Side-chain preferences of a minibinder against a thioredoxin family protein

The target, a thioredoxin family protein from Alphaproteobacteria, had the sequence: MQRRLFLATMAAVPFVIQFATTGAIAAERRTFDAVSFKTAQERGARILVDISATWCPTCMVQKLIIDSFAEQPANSDLVIFAVDFDSQKPVVRQFGAQSQSTLIAFRGKTETGRSVGDTNPGSIASLVQSTVTK

The starting design, an 86-residue minibinder, had the sequence: QSINYNVVGFWNEKKGKWQLLAVGVRDGIEISMEAEFDPKTGTLTVYKVSSSATEKERENMIEAMRMAVKENPNAKVIIATYRLQQ

Structure prediction before any mutation:
């Protein structure tokens, strides 16, 4: 009965619980590596670099927002590179970042914007949109 | 034993739903759940949950999400922590 974690009977829960599968086309999220990043830049890809730490609540909010945009069909060509702030310090320095919660947008080889600590969905959407050059 | 659950979320205006993430750590093991909440229907739709999470931990992550939404009715972003019993 609980194969899909269907939780229908919690006494204190005020809402209906259901489980869904995610089969939609979505932007690729991948762990940063230099070869893949360089390849994406060479092909002129839309890129978002997500510099985060696992303990960071701000970074968790950012990931939720980014993933919601990544699910949109218009963003299916966006490539998201995850950089771990704590274990990939040389990469963090390569991007000139000084803290977790740093987002950096590229169109190909051109940086189109960056932010630190931003949790506003509208401004994150604008950063993602900046990867779409006219 | 009690576990601290961090709940984060944002109001997705395009969907008219809350996007939510709950995270707990026990004995160095991270457990998490991702969901959407539709306030119009009262429906929580769970998209991902750690396979290592126990039934009680899944219940607690859902309860933490419920409290977070209830306690932040006018927010666009949620960052909250709830300590819940196993």

In the starting complex, the binder's sheet lay against a largely helical surface of the target. Binder residues V8, F10, L21, V77 and I79 covered a mostly hydrophobic patch formed by target P57, M60, V61, L64, I65, S68 and P121, while binder K15 and E34 formed salt bridges with target E71 and K63, respectively. The target's N-terminal segment, from M10 to T22, paired with binder strand 4 and also met binder F37, I62 and R66. All structures and effects on binding described here were computed rather than measured.

1. G9L + N12Q was predicted to impair binding relative to the starting design. Both residues lay on strand 1, where G9 had grazed target V61 and L64, and N12 had grazed target S68. The variant could not be placed reliably on the target. Leucine may have needed more room than the glycine site offered, but the mutations were not separated.

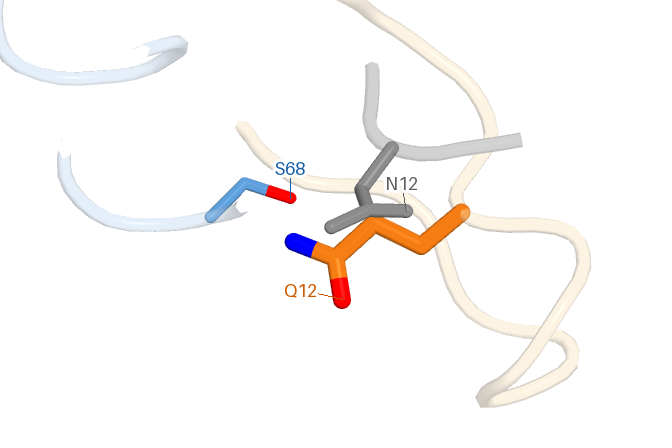
N12Q beside target S68, with the old side chain in gray, the new one in orange and the target in blue. Throughout, dashed lines are the polar contacts of just the one model drawn; some don't hold up in repeat predictions, and the text doesn't count them.

2. Binding after V8W was predicted to be weaker. On strand 1, V8 had rested against target P57, M60 and V61, whereas tryptophan gave no dependable model of the complex. The indole ring was probably too large for this position.

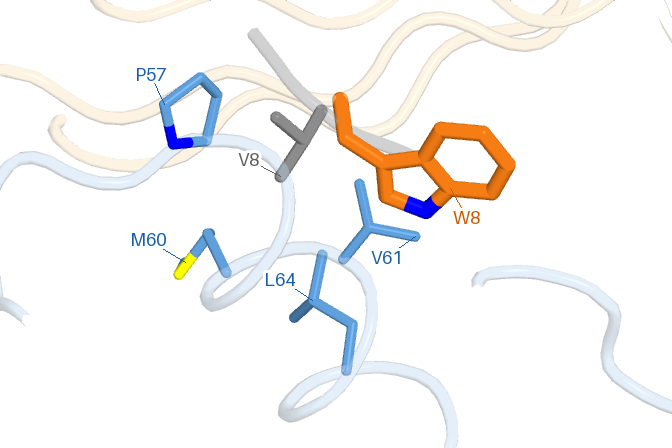
V8W with target P57, M60, V61 and L64.

3. In the Y47F variant, predicted recognition of the target was about equal to that of the starting design. Y47, on strand 4, had touched target A20 and T22, and phenylalanine retained only A20. Neither the hydroxyl nor the T22 contact appeared to contribute much.

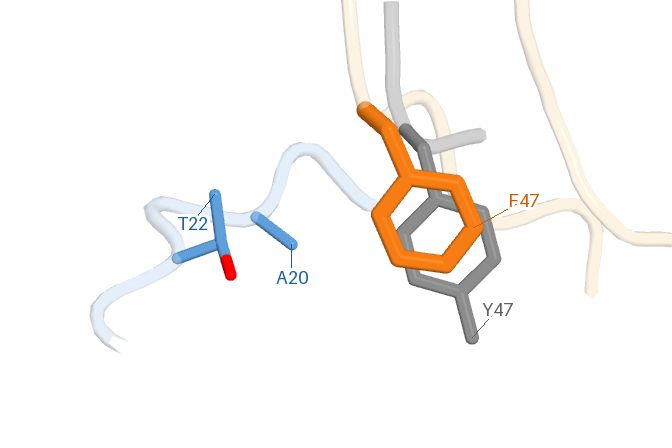
Y47F with target A20 and T22.

4. For L21F + I79L, the prediction was a large impairment. L21 on strand 2 had lain against target M60 and L64, and I79 on strand 5 against target V61, but the variant's position was uncertain. Both replacements were hydrophobic, which suggested that size or branching mattered at one or both sites.

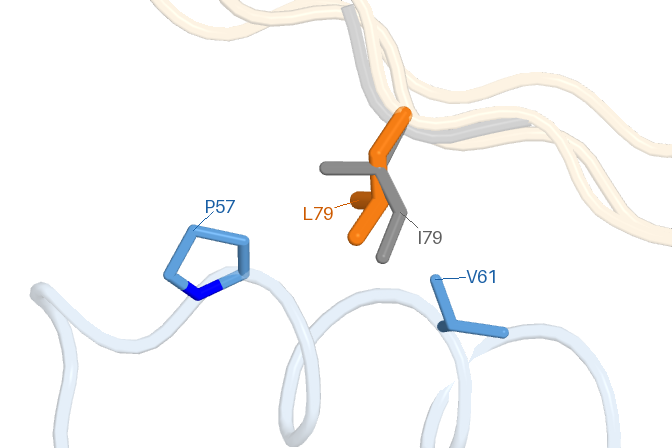
I79L with target P57 and V61, the variant superimposed on the earlier design's pose.

5. Binding after V8A was predicted to be much stronger, and this became the best design so far. Alanine kept contact with target M60 and V61 but gave up P57. Elsewhere, binder N6 reached target M60, and binder E30 met target T54 and hydrogen-bonded to it. Together with the tryptophan result, this suggested that a small side chain let the sheet settle closer to the target helix.

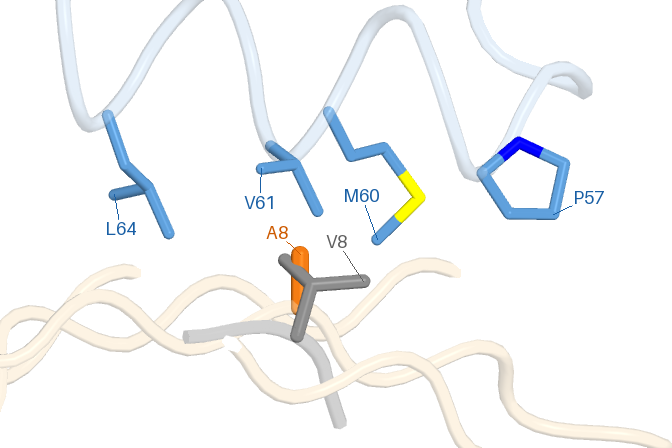
V8A with target P57, M60, V61 and L64.

6. In the N12L + E30V variant, computed recognition was far poorer than in the best design so far. N12 had only brushed target S68, whereas E30, on strand 3, had supplied the hydrogen bond to target T54. No reliable complex emerged. A valine side chain cannot form that bond, which offered a plausible explanation, although N12L could also have contributed.

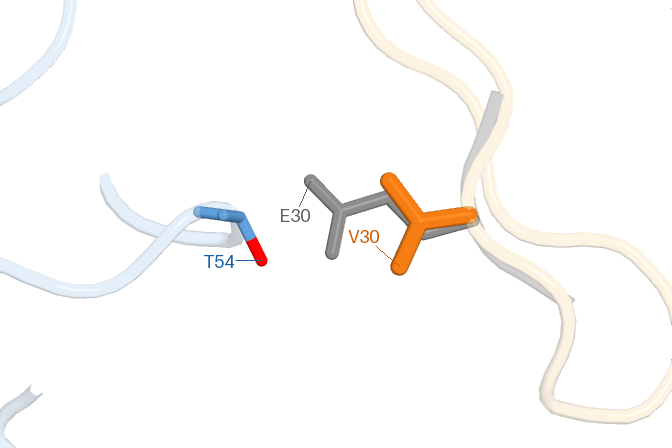
E30V with target T54, the variant superimposed on the earlier design's pose.

7. F10S brought a large predicted impairment. From strand 1, the phenyl ring had spanned target L64, I65, S68 and P121, while serine reached only L64. A small polar side chain presumably left much of this hydrophobic surface uncovered.

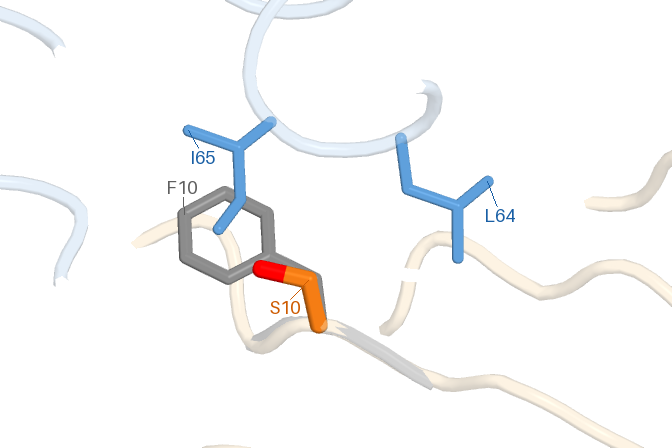
F10S with target L64 and I65, the old binder superimposed on the new pose.

8. Binding after L20R + V23A was computed to be much weaker. On strand 2, position 20 remained marginal to target L64 and position 23 still met target M60, while binder I79 gained contact with target P57. These contacts did not explain the loss.

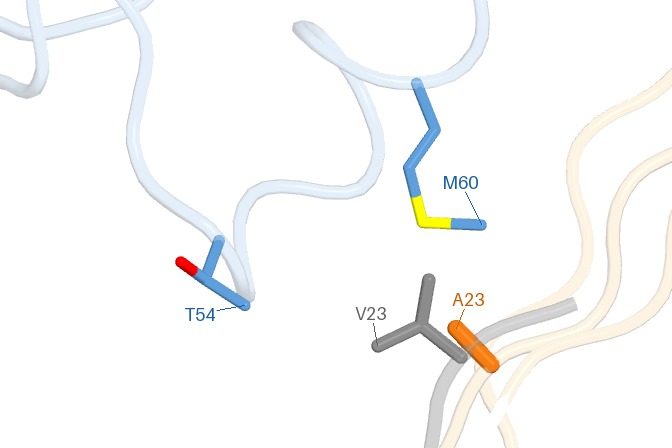
V23A with target T54 and M60.

9. In the V25K variant, predicted recognition improved over the best design so far, and the mutation was carried forward with V8A. V25, on strand 2, had made no persistent target contact, but lysine lay against W55 in a target loop. Binder N6 and V23 also engaged W55, and binder I79 reached target P57. Lysine's long aliphatic chain and terminal charge both suit an indole face, which may have accounted for the gain.

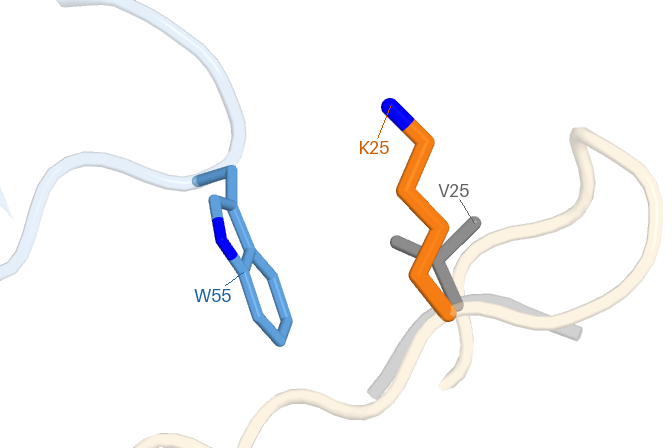
V25K with target W55, the old binder superimposed on the new pose.

10. K14L + F37Y was predicted to make little difference. In a binder loop, leucine turned a glancing contact with target Q72 into closer packing, and on strand 3 tyrosine met target F15 as phenylalanine had. The effects were either small or offsetting, and the pair was not retained.

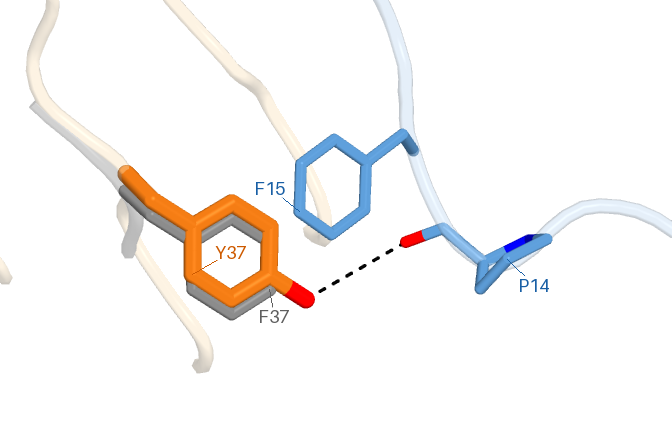
F37Y with target P14 and F15.

11. Binding after Q19Y was expected to be about the same. On strand 2, tyrosine preserved glutamine's contact with target L64, extended to target S68 and E71, and hydrogen-bonded to the latter. Binder Y47 meanwhile lost target A20. The added contacts brought no evident net benefit, and Q19 was kept.

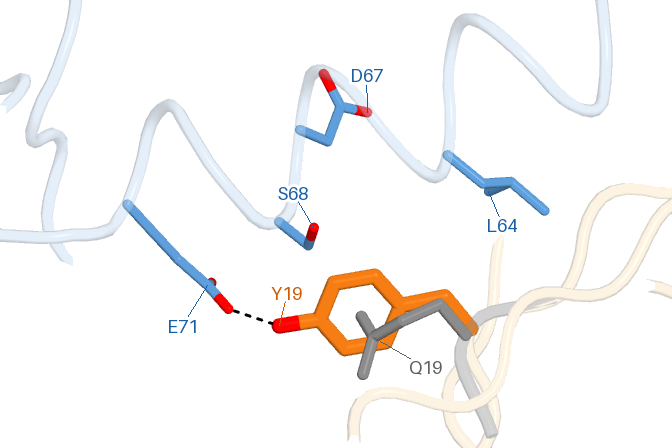
Q19Y with target L64, D67, S68 and E71.

12. In the G42K variant, modelled recognition roughly matched that of the best design so far. This strand 4 position kept its hydrogen bond to target V16, a backbone interaction that needed no particular side chain. Binder V77 gained target P121, and binder Q19 lost target L64.

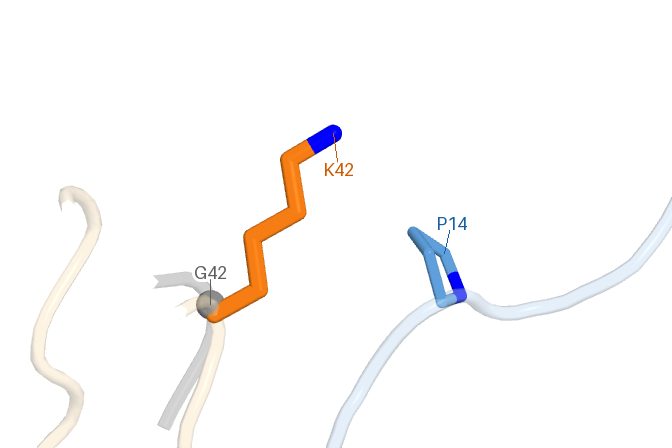
G42K with target P14.

13. G42F was essentially neutral in the prediction. The backbone bond to target V16 again persisted, and the ring reached target V13, while binder L44 lost its packing against target F15. With glycine, lysine and phenylalanine faring alike, the position seemed permissive, and it remained glycine.

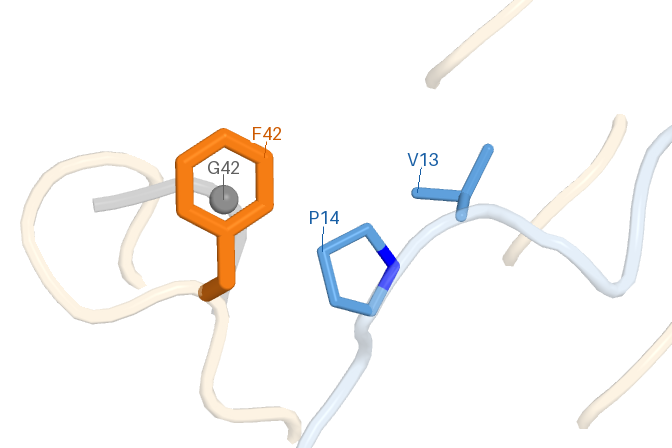
G42F with target V13 and P14.

14. Binding after G9W was predicted to be far weaker. Like glycine, tryptophan only skimmed target L64, while binder K14 gained target Q72 and binder Q19 lost target L64. These shifts did little to explain so large an effect. Bulk here may have disturbed the binder's own packing, an inference also consistent with G9L + N12Q.

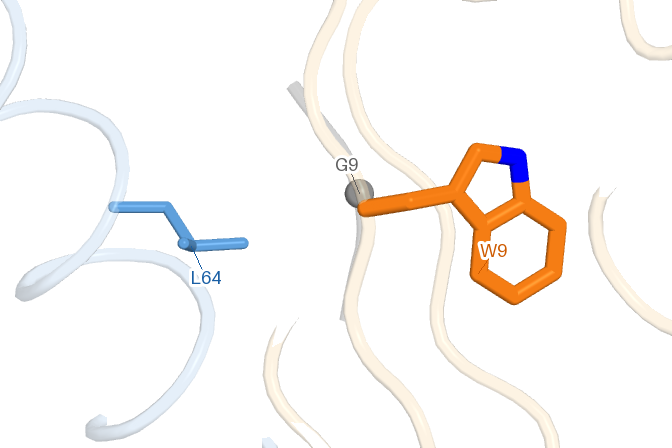
G9W with target L64.

15. In the F10P variant, predicted recognition was far poorer than in the best design so far. Proline touched target V61, L64 and I65 but no longer reached S68 or P121. Binder A8 shifted from target V61 to P57, and binder I79 also lost V61. As with serine, the missing ring was a likely cause, and proline may additionally have distorted the strand.

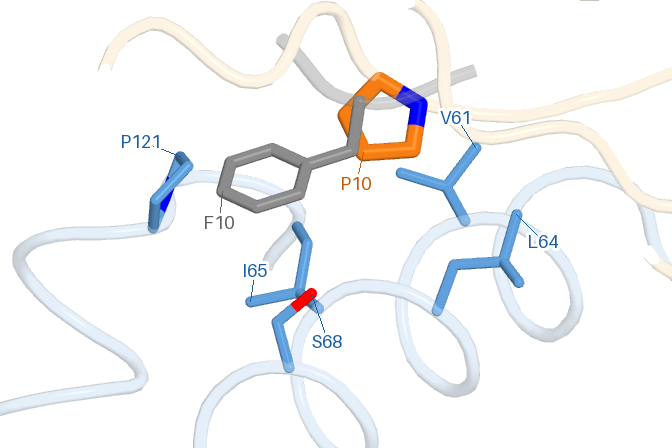
F10P with target V61, L64, I65, S68 and P121.

16. L44H had no appreciable predicted effect and was not kept. On strand 4, leucine had contacted target F15 and I17 and made backbone hydrogen bonds with target V16 and Q18, whereas histidine had no lasting target contact. Binder Q19, F37 and G42 also lost their respective interactions with target L64, F15 and V16. Tolerance of these losses implied that the target's N-terminal segment contributed little.

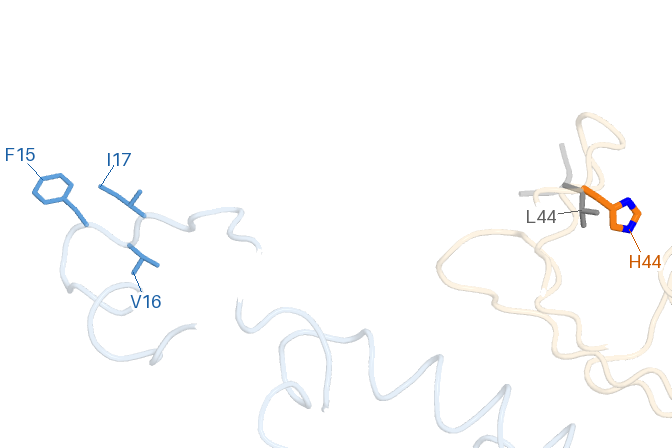
L44H with target F15, V16 and I17.

17. Binding after L20K + V77M was computed to be much weaker. L20 had scarcely reached target L64, and V77 on strand 5 had rested on target V61. The variant had no well-defined placement. Both designs with a positive charge at position 20 fared poorly, perhaps because leucine supported the binder's fold, but each carried another mutation that could have been responsible.

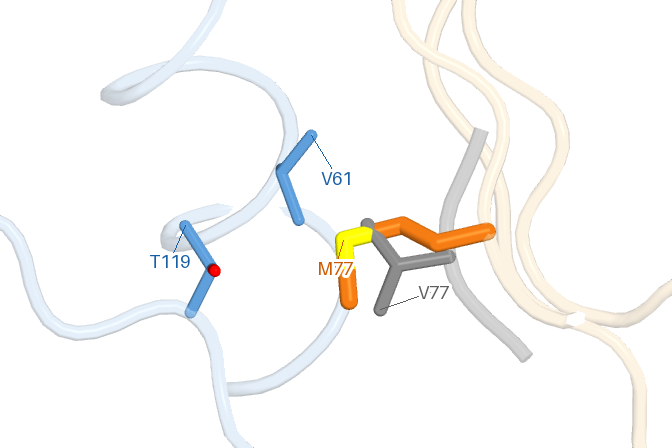
V77M with target V61 and T119.

18. In the K14L + Y47K variant, predicted recognition improved over the best design so far, and both mutations were kept. L14 packed against target Q72, which lysine had only brushed, and position 47 exchanged its contact with target A20 for a salt bridge with target E71. Binder V77 gained target P121, while binder Q19, F37 and G42 released target L64, F15 and V16. Since K14L had been neutral alongside F37Y, the new charge pair was a plausible contributor, although neither mutation was tested alone.

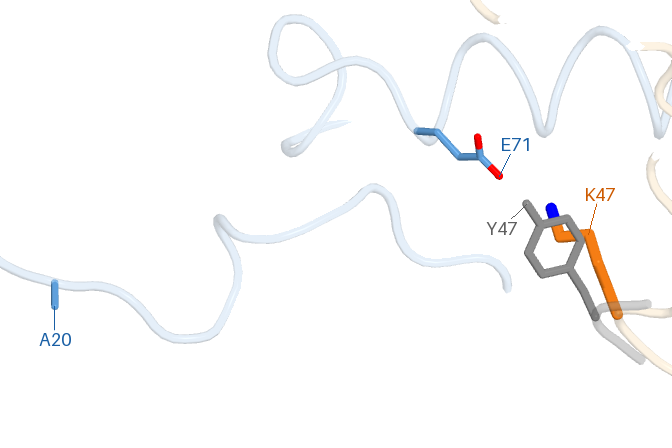
Y47K with target A20 and E71.

The best design overall, V8A + K14L + V25K + Y47K, was predicted to bind far better than the start and had a confidently modelled interface. Its sequence was: QSINYNVAGFWNELKGKWQLLAVGKRDGIEISMEAEFDPKTGTLTVKKVSSSATEKERENMIEAMRMAVKENPNAKVIIATYRLQQ

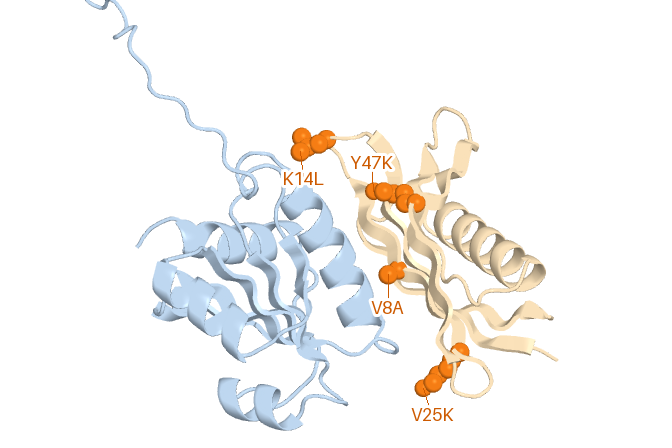
The final complex, with the target in pale blue, the binder in pale orange and the side chains that differ from the start as orange spheres.

Taken together, the predictions favored a sheet fitted closely to the target's helical patch around M60, V61, L64 and I65. At its center, the binder did best with a small residue at position 8 and an aromatic ring at position 10, flanked by the aliphatic L21, V23, V77 and I79. At one edge, binder K25 joined N4, N6 and V23 around target W55, and binder E30 hydrogen-bonded to target T54. Along the helix and just beyond it, binder E34 paired with target K63, binder K15 and K47 paired with target E71, and binder L14 covered target Q72. Contacts with the target's N-terminal segment appeared dispensable and were absent from the final interface. The predictions argued against bulk at binder positions 8 and 9 and against replacing F10 with serine or proline. Less certainly, because the mutations came in pairs, they also disfavored a positive charge at binder position 20, the loss of E30 and the reshaping of the aliphatic residues facing target M60 and V61.